# Fitting a minibinder to a helical surface of a Mementomorivirus protein

How does a small helical protein cover a greasy surface while keeping its charged groups content? That was the problem posed by the helix-turn-helix DNA binding domain protein from Mementomorivirus, at a site where nonpolar helical faces lay among charged side chains and loops.

Target sequence: MSEHGPALEYDRTEGHNHAPASRERAERRAADGSATITQTRILADLRERGYLGSTCHEAEARLGISHETYSGARTNMHARGDIVRLAERRDRRHVYVLPEFRSTREEVPFKPSRPRVDAATLAAADRVAAWAGMTEGAGMLVTAPDYDDIRALIAHTKGTS

Starting binder: SLEKIIEILRLLQKGKGSRADDIKELIKSLEKMLKDDKRSKKDLKKLRKELAKVLFTLTDEVYKLSKNQ

This is the structural model for those sequences.
Amino acid sequence: MSEHGPALEYDRTEGHNHAPASRERAERRAADGSATITQTRILADLRERGYLGSTCHEAEARLGISHETYSGARTNMHARGDIVRLAERRDRRHVYVLPEFRSTREEVPFKPSRPRVDAATLAAADRVAAWAGMTEGAGMLVTAPDYDDIRALIAHTKGTS
Amino acid sequence: SLEKIIEILRLLQKGKGSRADDIKELIKSLEKMLKDDKRSKKDLKKLRKELAKVLFTLTDEVYKLSKNQ
């Protein structure tokens, strides 16, 4: 049984090297055709911007895409290393460039999101909270909390740090 | 049963949560109770209340993670 929580699949930069499982990714991109189109448009826009790069606000306005659509595509490309997030900000937003336009500027590395809290973990939290909230109205009855529930909760609060 | 509770508390103590000092004192109290083999109703009630506080902190942290997803 794996005790390891969800590890980041992309813990290395894929933008400069051939990505592992590239065939599998190509098949997934074909199934997500609109996302691939959006990423292609963002990359072409950044190519035109060159060293100036683009913030999210600027790209959304130029390309006519919603913040939600841009954010998802940008996050994927940043994680893969297709684009670089600079420490530099314009209008309070990070500037993105293609890797070839980064030069010597400081970048902000991609930080993967925490593992999702699934329904089973929420149910475990509910059971532990119910135990913790019991009163002593029925006398001295003391039931032990479920060890597995508590271990699951601890894994979620500590496993991503 | 008390041994299992102590094991849980040691796991929580390693997490260095907001109640790390409270957890350390709770562990000491439970270990003394095991060593002395004394389990008064008053002592058990107090320890249960302190354990409940620690567990509520843990569940609140999980609920916050769920809301931020």

The binder's helix 3 ran along the site, with helix 1 alongside against target Y147, I150 and I154. Residues numbered above 100 are the target's; the rest are the binder's unless stated. Every structure here, and every gain, loss or tie, was a computational estimate, not a measurement. Each variant was built on the incumbent, the best design so far.

## 1. L11F

In the L11F variant, predicted recognition of the target was far poorer than in the incumbent. L11, on helix 1, had rested against I154; with phenylalanine, no reliable binding arrangement emerged. The ring may have been too bulky there.

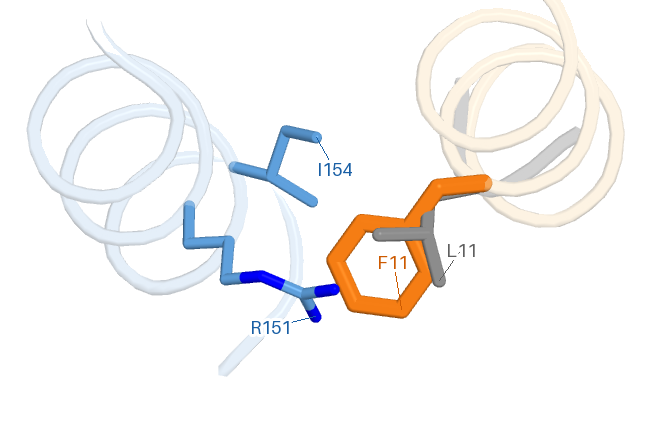
L11F near target R151 and I154, with the old side chain gray, the new one orange and target residues blue. Throughout, dashed lines are the polar contacts of just the one model drawn; the text follows the consensus of the predictions, so the two can differ.

## 2. L55K

As a result of L55K, much predicted affinity was lost. L55, midway along helix 3, had nestled among V128, W131, P145 and I150. The complex became uncertain, probably because lysine brought a charge into nonpolar surroundings.

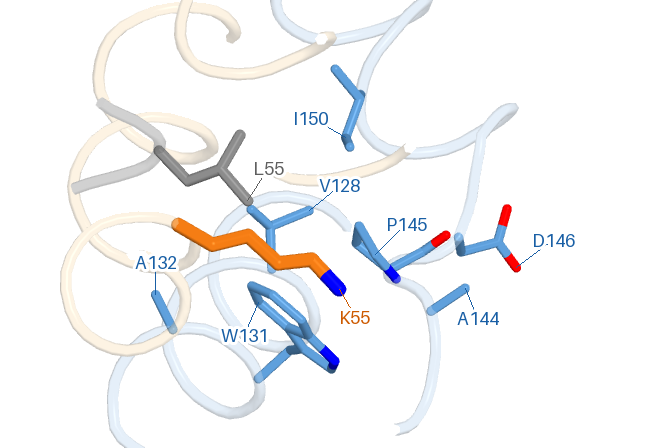
L55K near target V128, W131, P145 and I150.

## 3. L11I + L51M

This pair was a large predicted regression. The leucines had touched I154 and W131 respectively, and neither replacement could be placed dependably. Both remained hydrophobic, suggesting that shape mattered, though either could have been responsible.

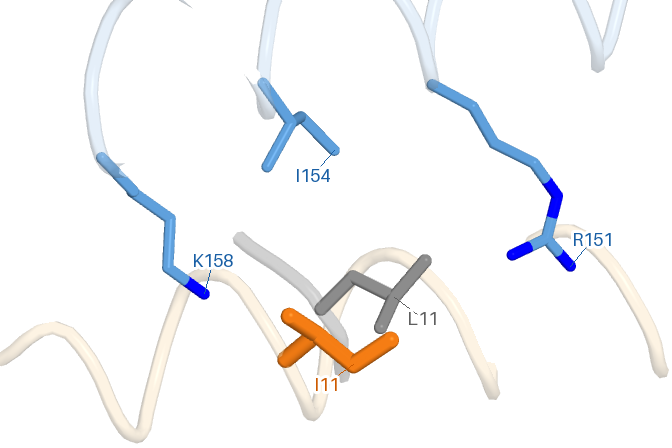
L11I near target R151, I154 and K158.

## 4. L55P + Y63R

With L55P + Y63R, modelled recognition was much poorer. Y63 had touched L122 and A125 and hydrogen-bonded to D126, but the variant yielded no credible complex. Proline was the likelier culprit, since it disrupts helices and here replaced a central leucine.

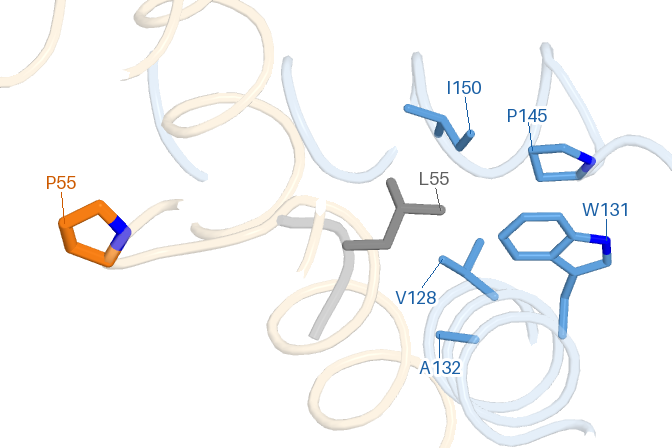
L55P near target V128, W131 and I150.

## 5. I5V + A52L

These substitutions cost a great deal of predicted affinity. I5 had only grazed Y147, whereas A52 sat against A132. Leucine may have crowded that close approach, but without a trustworthy structure the cause stayed open.

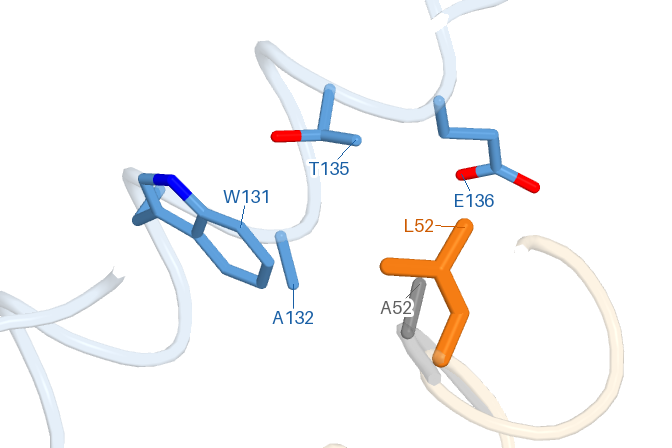
A52L near target W131, A132 and E136.

## 6. K4R + S66G

K4R + S66G marked a steep computed regression, with no convincing placement. K4 had leaned on Y147, and S66 on V117. Arginine kept the charge, so flexible glycine loosening the end of helix 3 was one plausible, untested explanation.

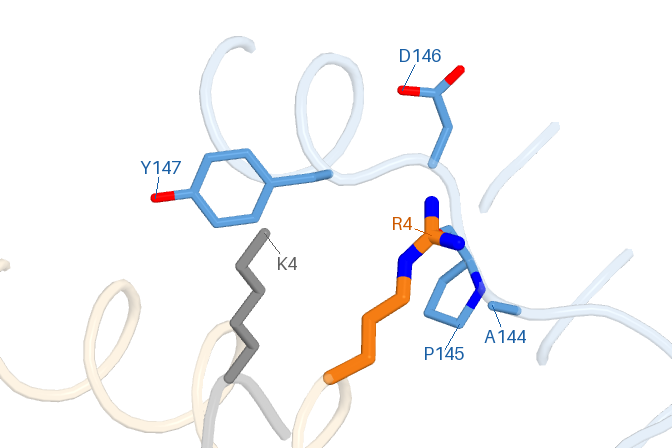
K4R near target D146 and Y147.

## 7. R48F

In the R48F variant, predicted recognition was greatly improved. On helix 3, arginine had touched W131 and hydrogen-bonded to the backbone of W131 and M134. Phenylalanine instead settled against T135, G139, M140 and L141, while I5 also reached L141. Burying a ring against this largely nonpolar loop apparently outweighed the lost hydrogen bonds. This variant became the incumbent.

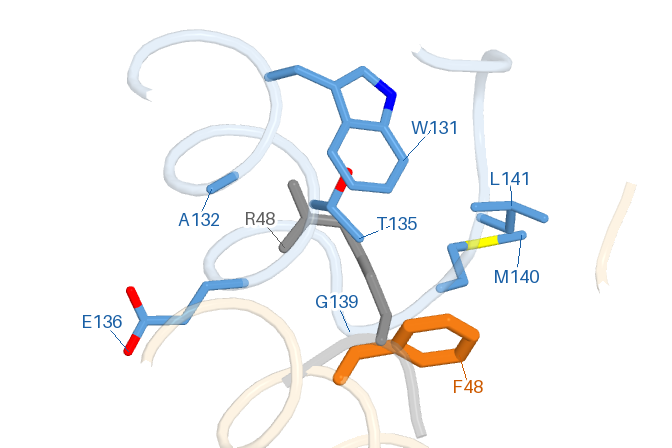
R48F near target T135, G139, M140 and L141.

## 8. K28R + L44K

With K28R + L44K, predicted affinity was gained. Position 28, on helix 2, had no persistent target contact either way, and position 44 still only brushed G139. Elsewhere, I5 picked up W131 and K45 met G139, while L51 lost W131 and L55 lost V128. These contacts did not readily explain the gain. Both substitutions were carried forward.

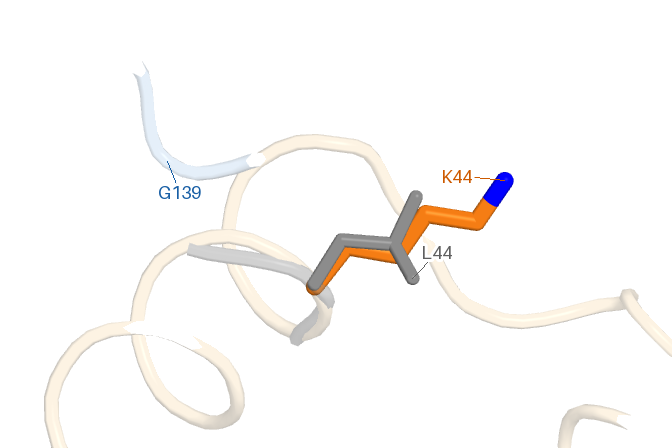
L44K near target G139.

## 9. L12M + E61Q

This pair brought essentially no predicted change. Methionine rested on I154 as leucine had, and glutamine skimmed T157 as glutamate had. Both swaps seemed tolerated, and the incumbent stayed.

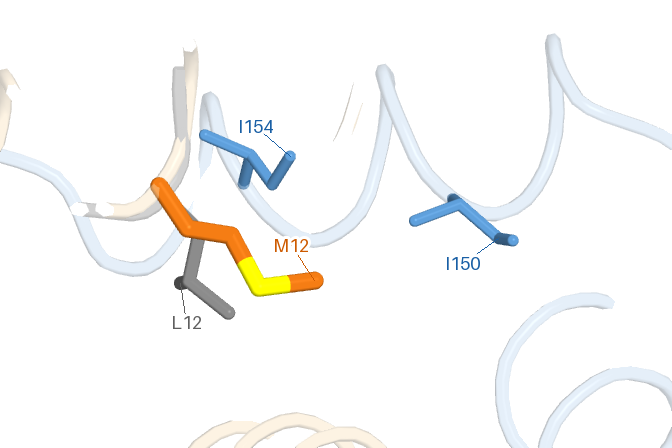
L12M near target I150 and I154.

## 10. K16T + A52V

Here, modelled recognition was far poorer. Threonine gave up the loop lysine's light contacts with T157, T160 and S161. Valine kept A132 and E136 and added T135, but F48 lost T135 and L55 lost A132. The larger side chain may have propped the helix away, although K16T could also have contributed.

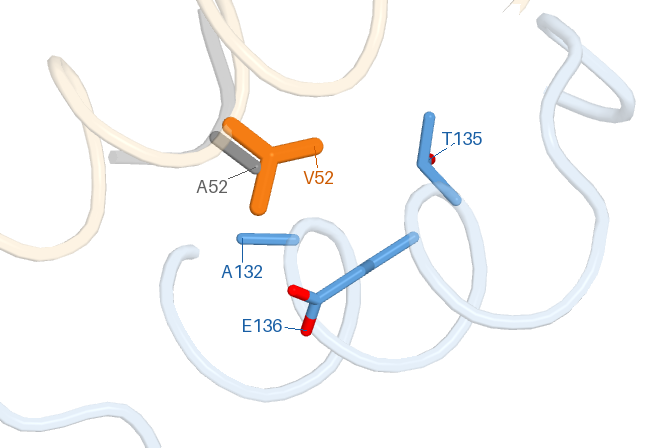
A52V near target A132, T135 and E136.

## 11. K16S + K45Y

As a result of K16S + K45Y, predicted affinity fell sharply. Serine only grazed K158. Where K45 had touched G139, tyrosine added T135 and M140 and hydrogen-bonded to the backbone of T135, E136 and G139. However, the binder shifted, and S1 and I5 lost their hold on Y147. Local gains may have come at helix 1's expense.

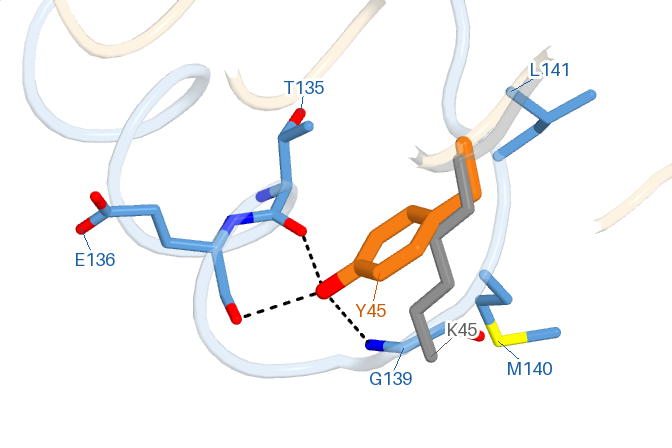
K45Y near target T135, E136, G139 and M140.

## 12. K67P

K67P was a large computed regression. Lysine had made no lasting target contact, and proline just brushed R116. Nearby, L65 lost R114 and T157, and S66 lost V117. Proline, lacking a backbone NH, probably distorted the last turn of helix 3.

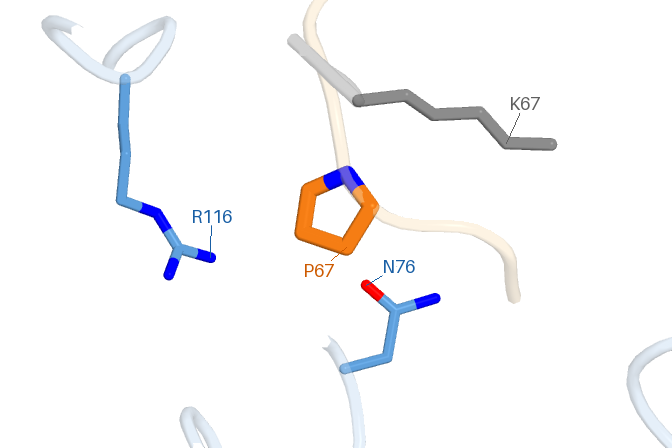
K67P near target N76 and R116.

## 13. L58I + Y63R

In this variant, predicted recognition roughly equalled the incumbent's. Isoleucine kept L153 but lost leucine's contacts with I154 and T157. Arginine traded tyrosine's packing on target Y10, L122 and A125, and its hydrogen bond to D126, for a salt bridge with D126. A gain and a loss may have cancelled, and neither substitution was kept.

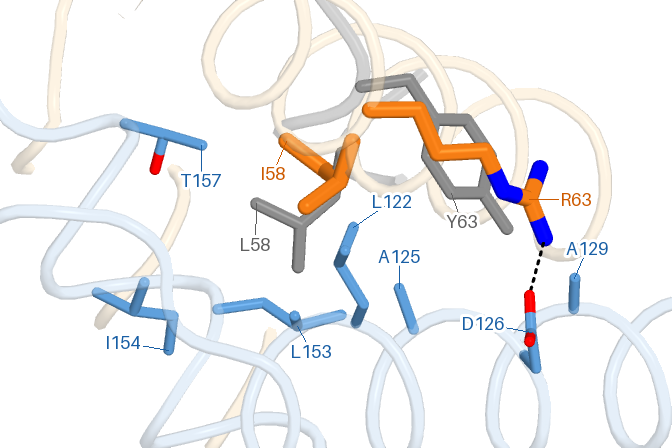
L58I + Y63R near target D126, L153, I154 and T157.

## 14. A52F + S66W

These substitutions sharply reduced predicted affinity. A52 had fitted against A132 and E136, and S66 against V117. With two large rings in their place, no dependable complex formed, plausibly through crowding at either spot.

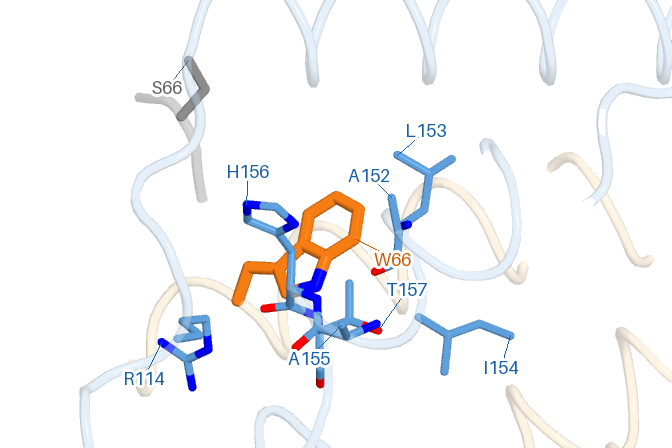
S66W near target R114, H156 and T157.

## 15. K45R + Y63R

K45R + Y63R was a predicted improvement. R45 retained lysine's contact with G139 and added hydrogen bonds to the backbone of G137 and A138, a natural role for a guanidinium group. R63 again replaced tyrosine's contacts with a salt bridge to D126, while L51 regained W131 and L55 regained V128. Both arginines entered the incumbent, their separate contributions unresolved.

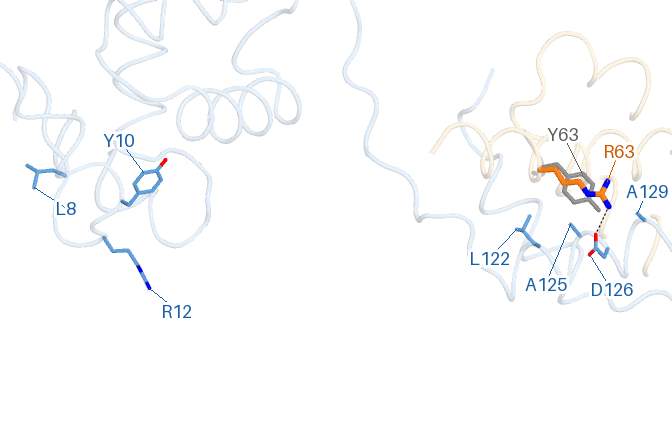
Y63R near target L122, A125 and D126.

## 16. R45A + K49P

With R45A + K49P, modelled recognition was poorer. Alanine abandoned arginine's contacts with G137, A138 and G139, while proline still touched E136 as lysine had. Lost hydrogen bonds, a lost charge beside E136 or helix strain could each have mattered.

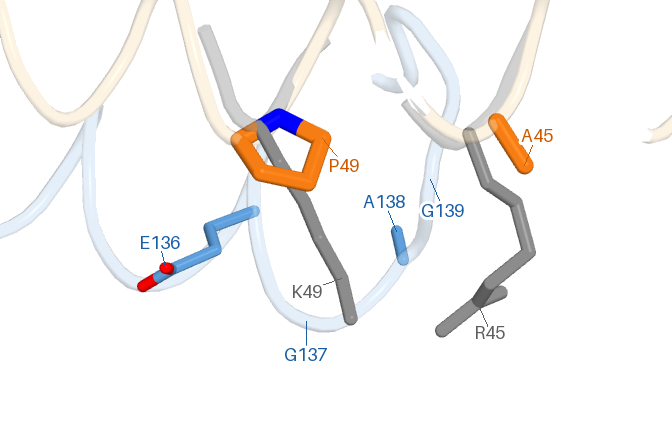
R45A + K49P near target E136, G137, A138 and G139.

## 17. F48D

As a result of F48D, much predicted affinity was lost, and the binder's position became uncertain. A short, charged aspartate presumably could not replace the ring against M140 and L141, and would be costly to strip of water.

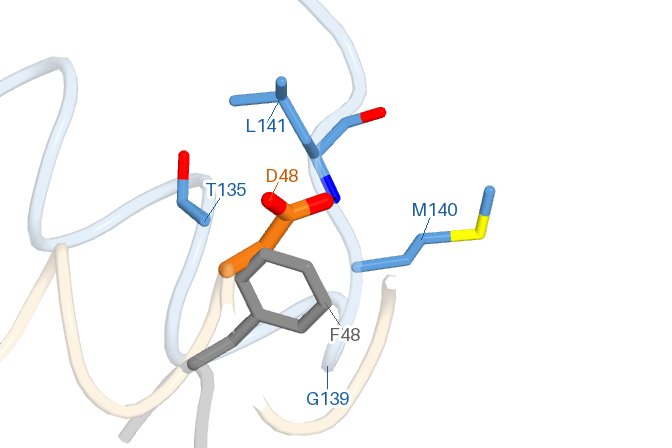
F48D near target T135, G139, M140 and L141.

## 18. L11V + L51K

This pair was a severe computed regression, with no reliable complex. Valine shortened the side chain that had reached I154, and lysine put a charge where leucine had met W131. Either could have undermined the nonpolar packing.

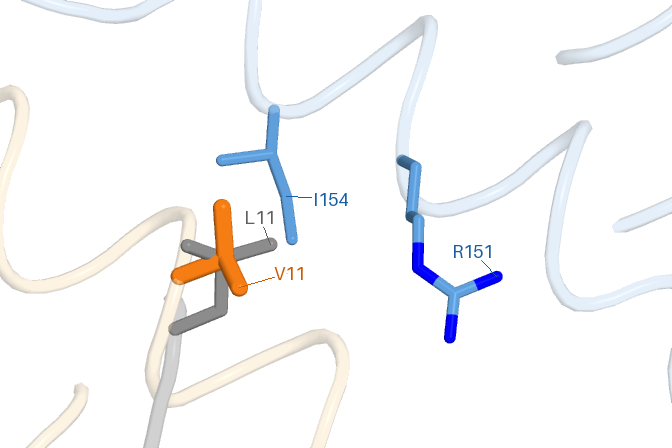
L11V near target R151 and I154.

## 19. F48Q + F56Y

In this variant, predicted recognition was far poorer, and no credible arrangement remained. Glutamine removed the ring from M140 and L141, while tyrosine added a hydroxyl to the ring lying on A129, A132 and G133. The first echoed F48D, but the second could not be cleared.

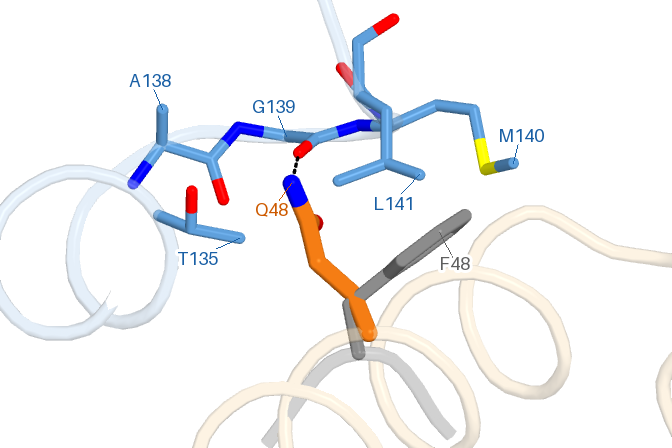
F48Q near target T135, G139, M140 and L141.

## What the target wanted

The best design came from variant 15. It carried K28R + L44K + K45R + R48F + Y63R and was predicted to bind far better than the start, with a confidently modelled interface.

Final binder: SLEKIIEILRLLQKGKGSRADDIKELIRSLEKMLKDDKRSKKDKRKLFKELAKVLFTLTDEVRKLSKNQ

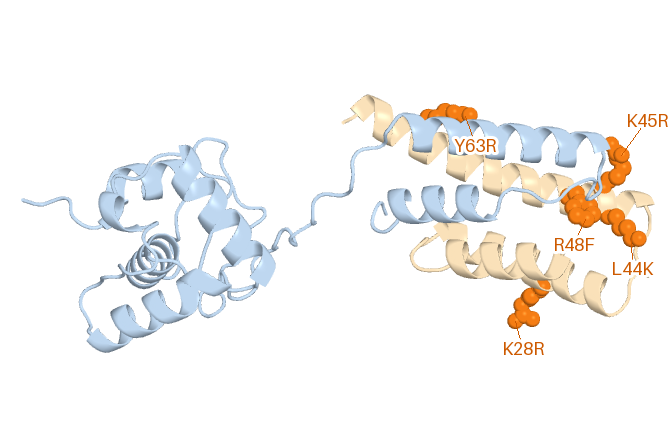
The final complex, with the target pale blue, the binder pale orange and side chains differing from the start as orange spheres.

The predictions favored a nonpolar stripe along helix 3. Phenylalanine at 48, against the target's M140 and L141, and leucine at 55, against V128 and W131, had the clearest support. L51, F56, L58, T59, V62 and L65 extended that surface. Helix 1 supplied I5 and I8 near Y147, and leucines near I154; every variant replacing L11 fared much worse, whereas methionine seemed acceptable at 12.

At the margins, the predictions favored long, positive side chains: arginine at 45 for the target's loop backbone together with arginine at 63 for D126, and perhaps lysine at 16, which finally hydrogen-bonded to T157.

They disfavored charge at 48 or 55 and proline in helix 3, even at a position making no steady contact. They also leaned toward keeping A52 small and S66 unchanged, although those positions were only ever altered alongside others.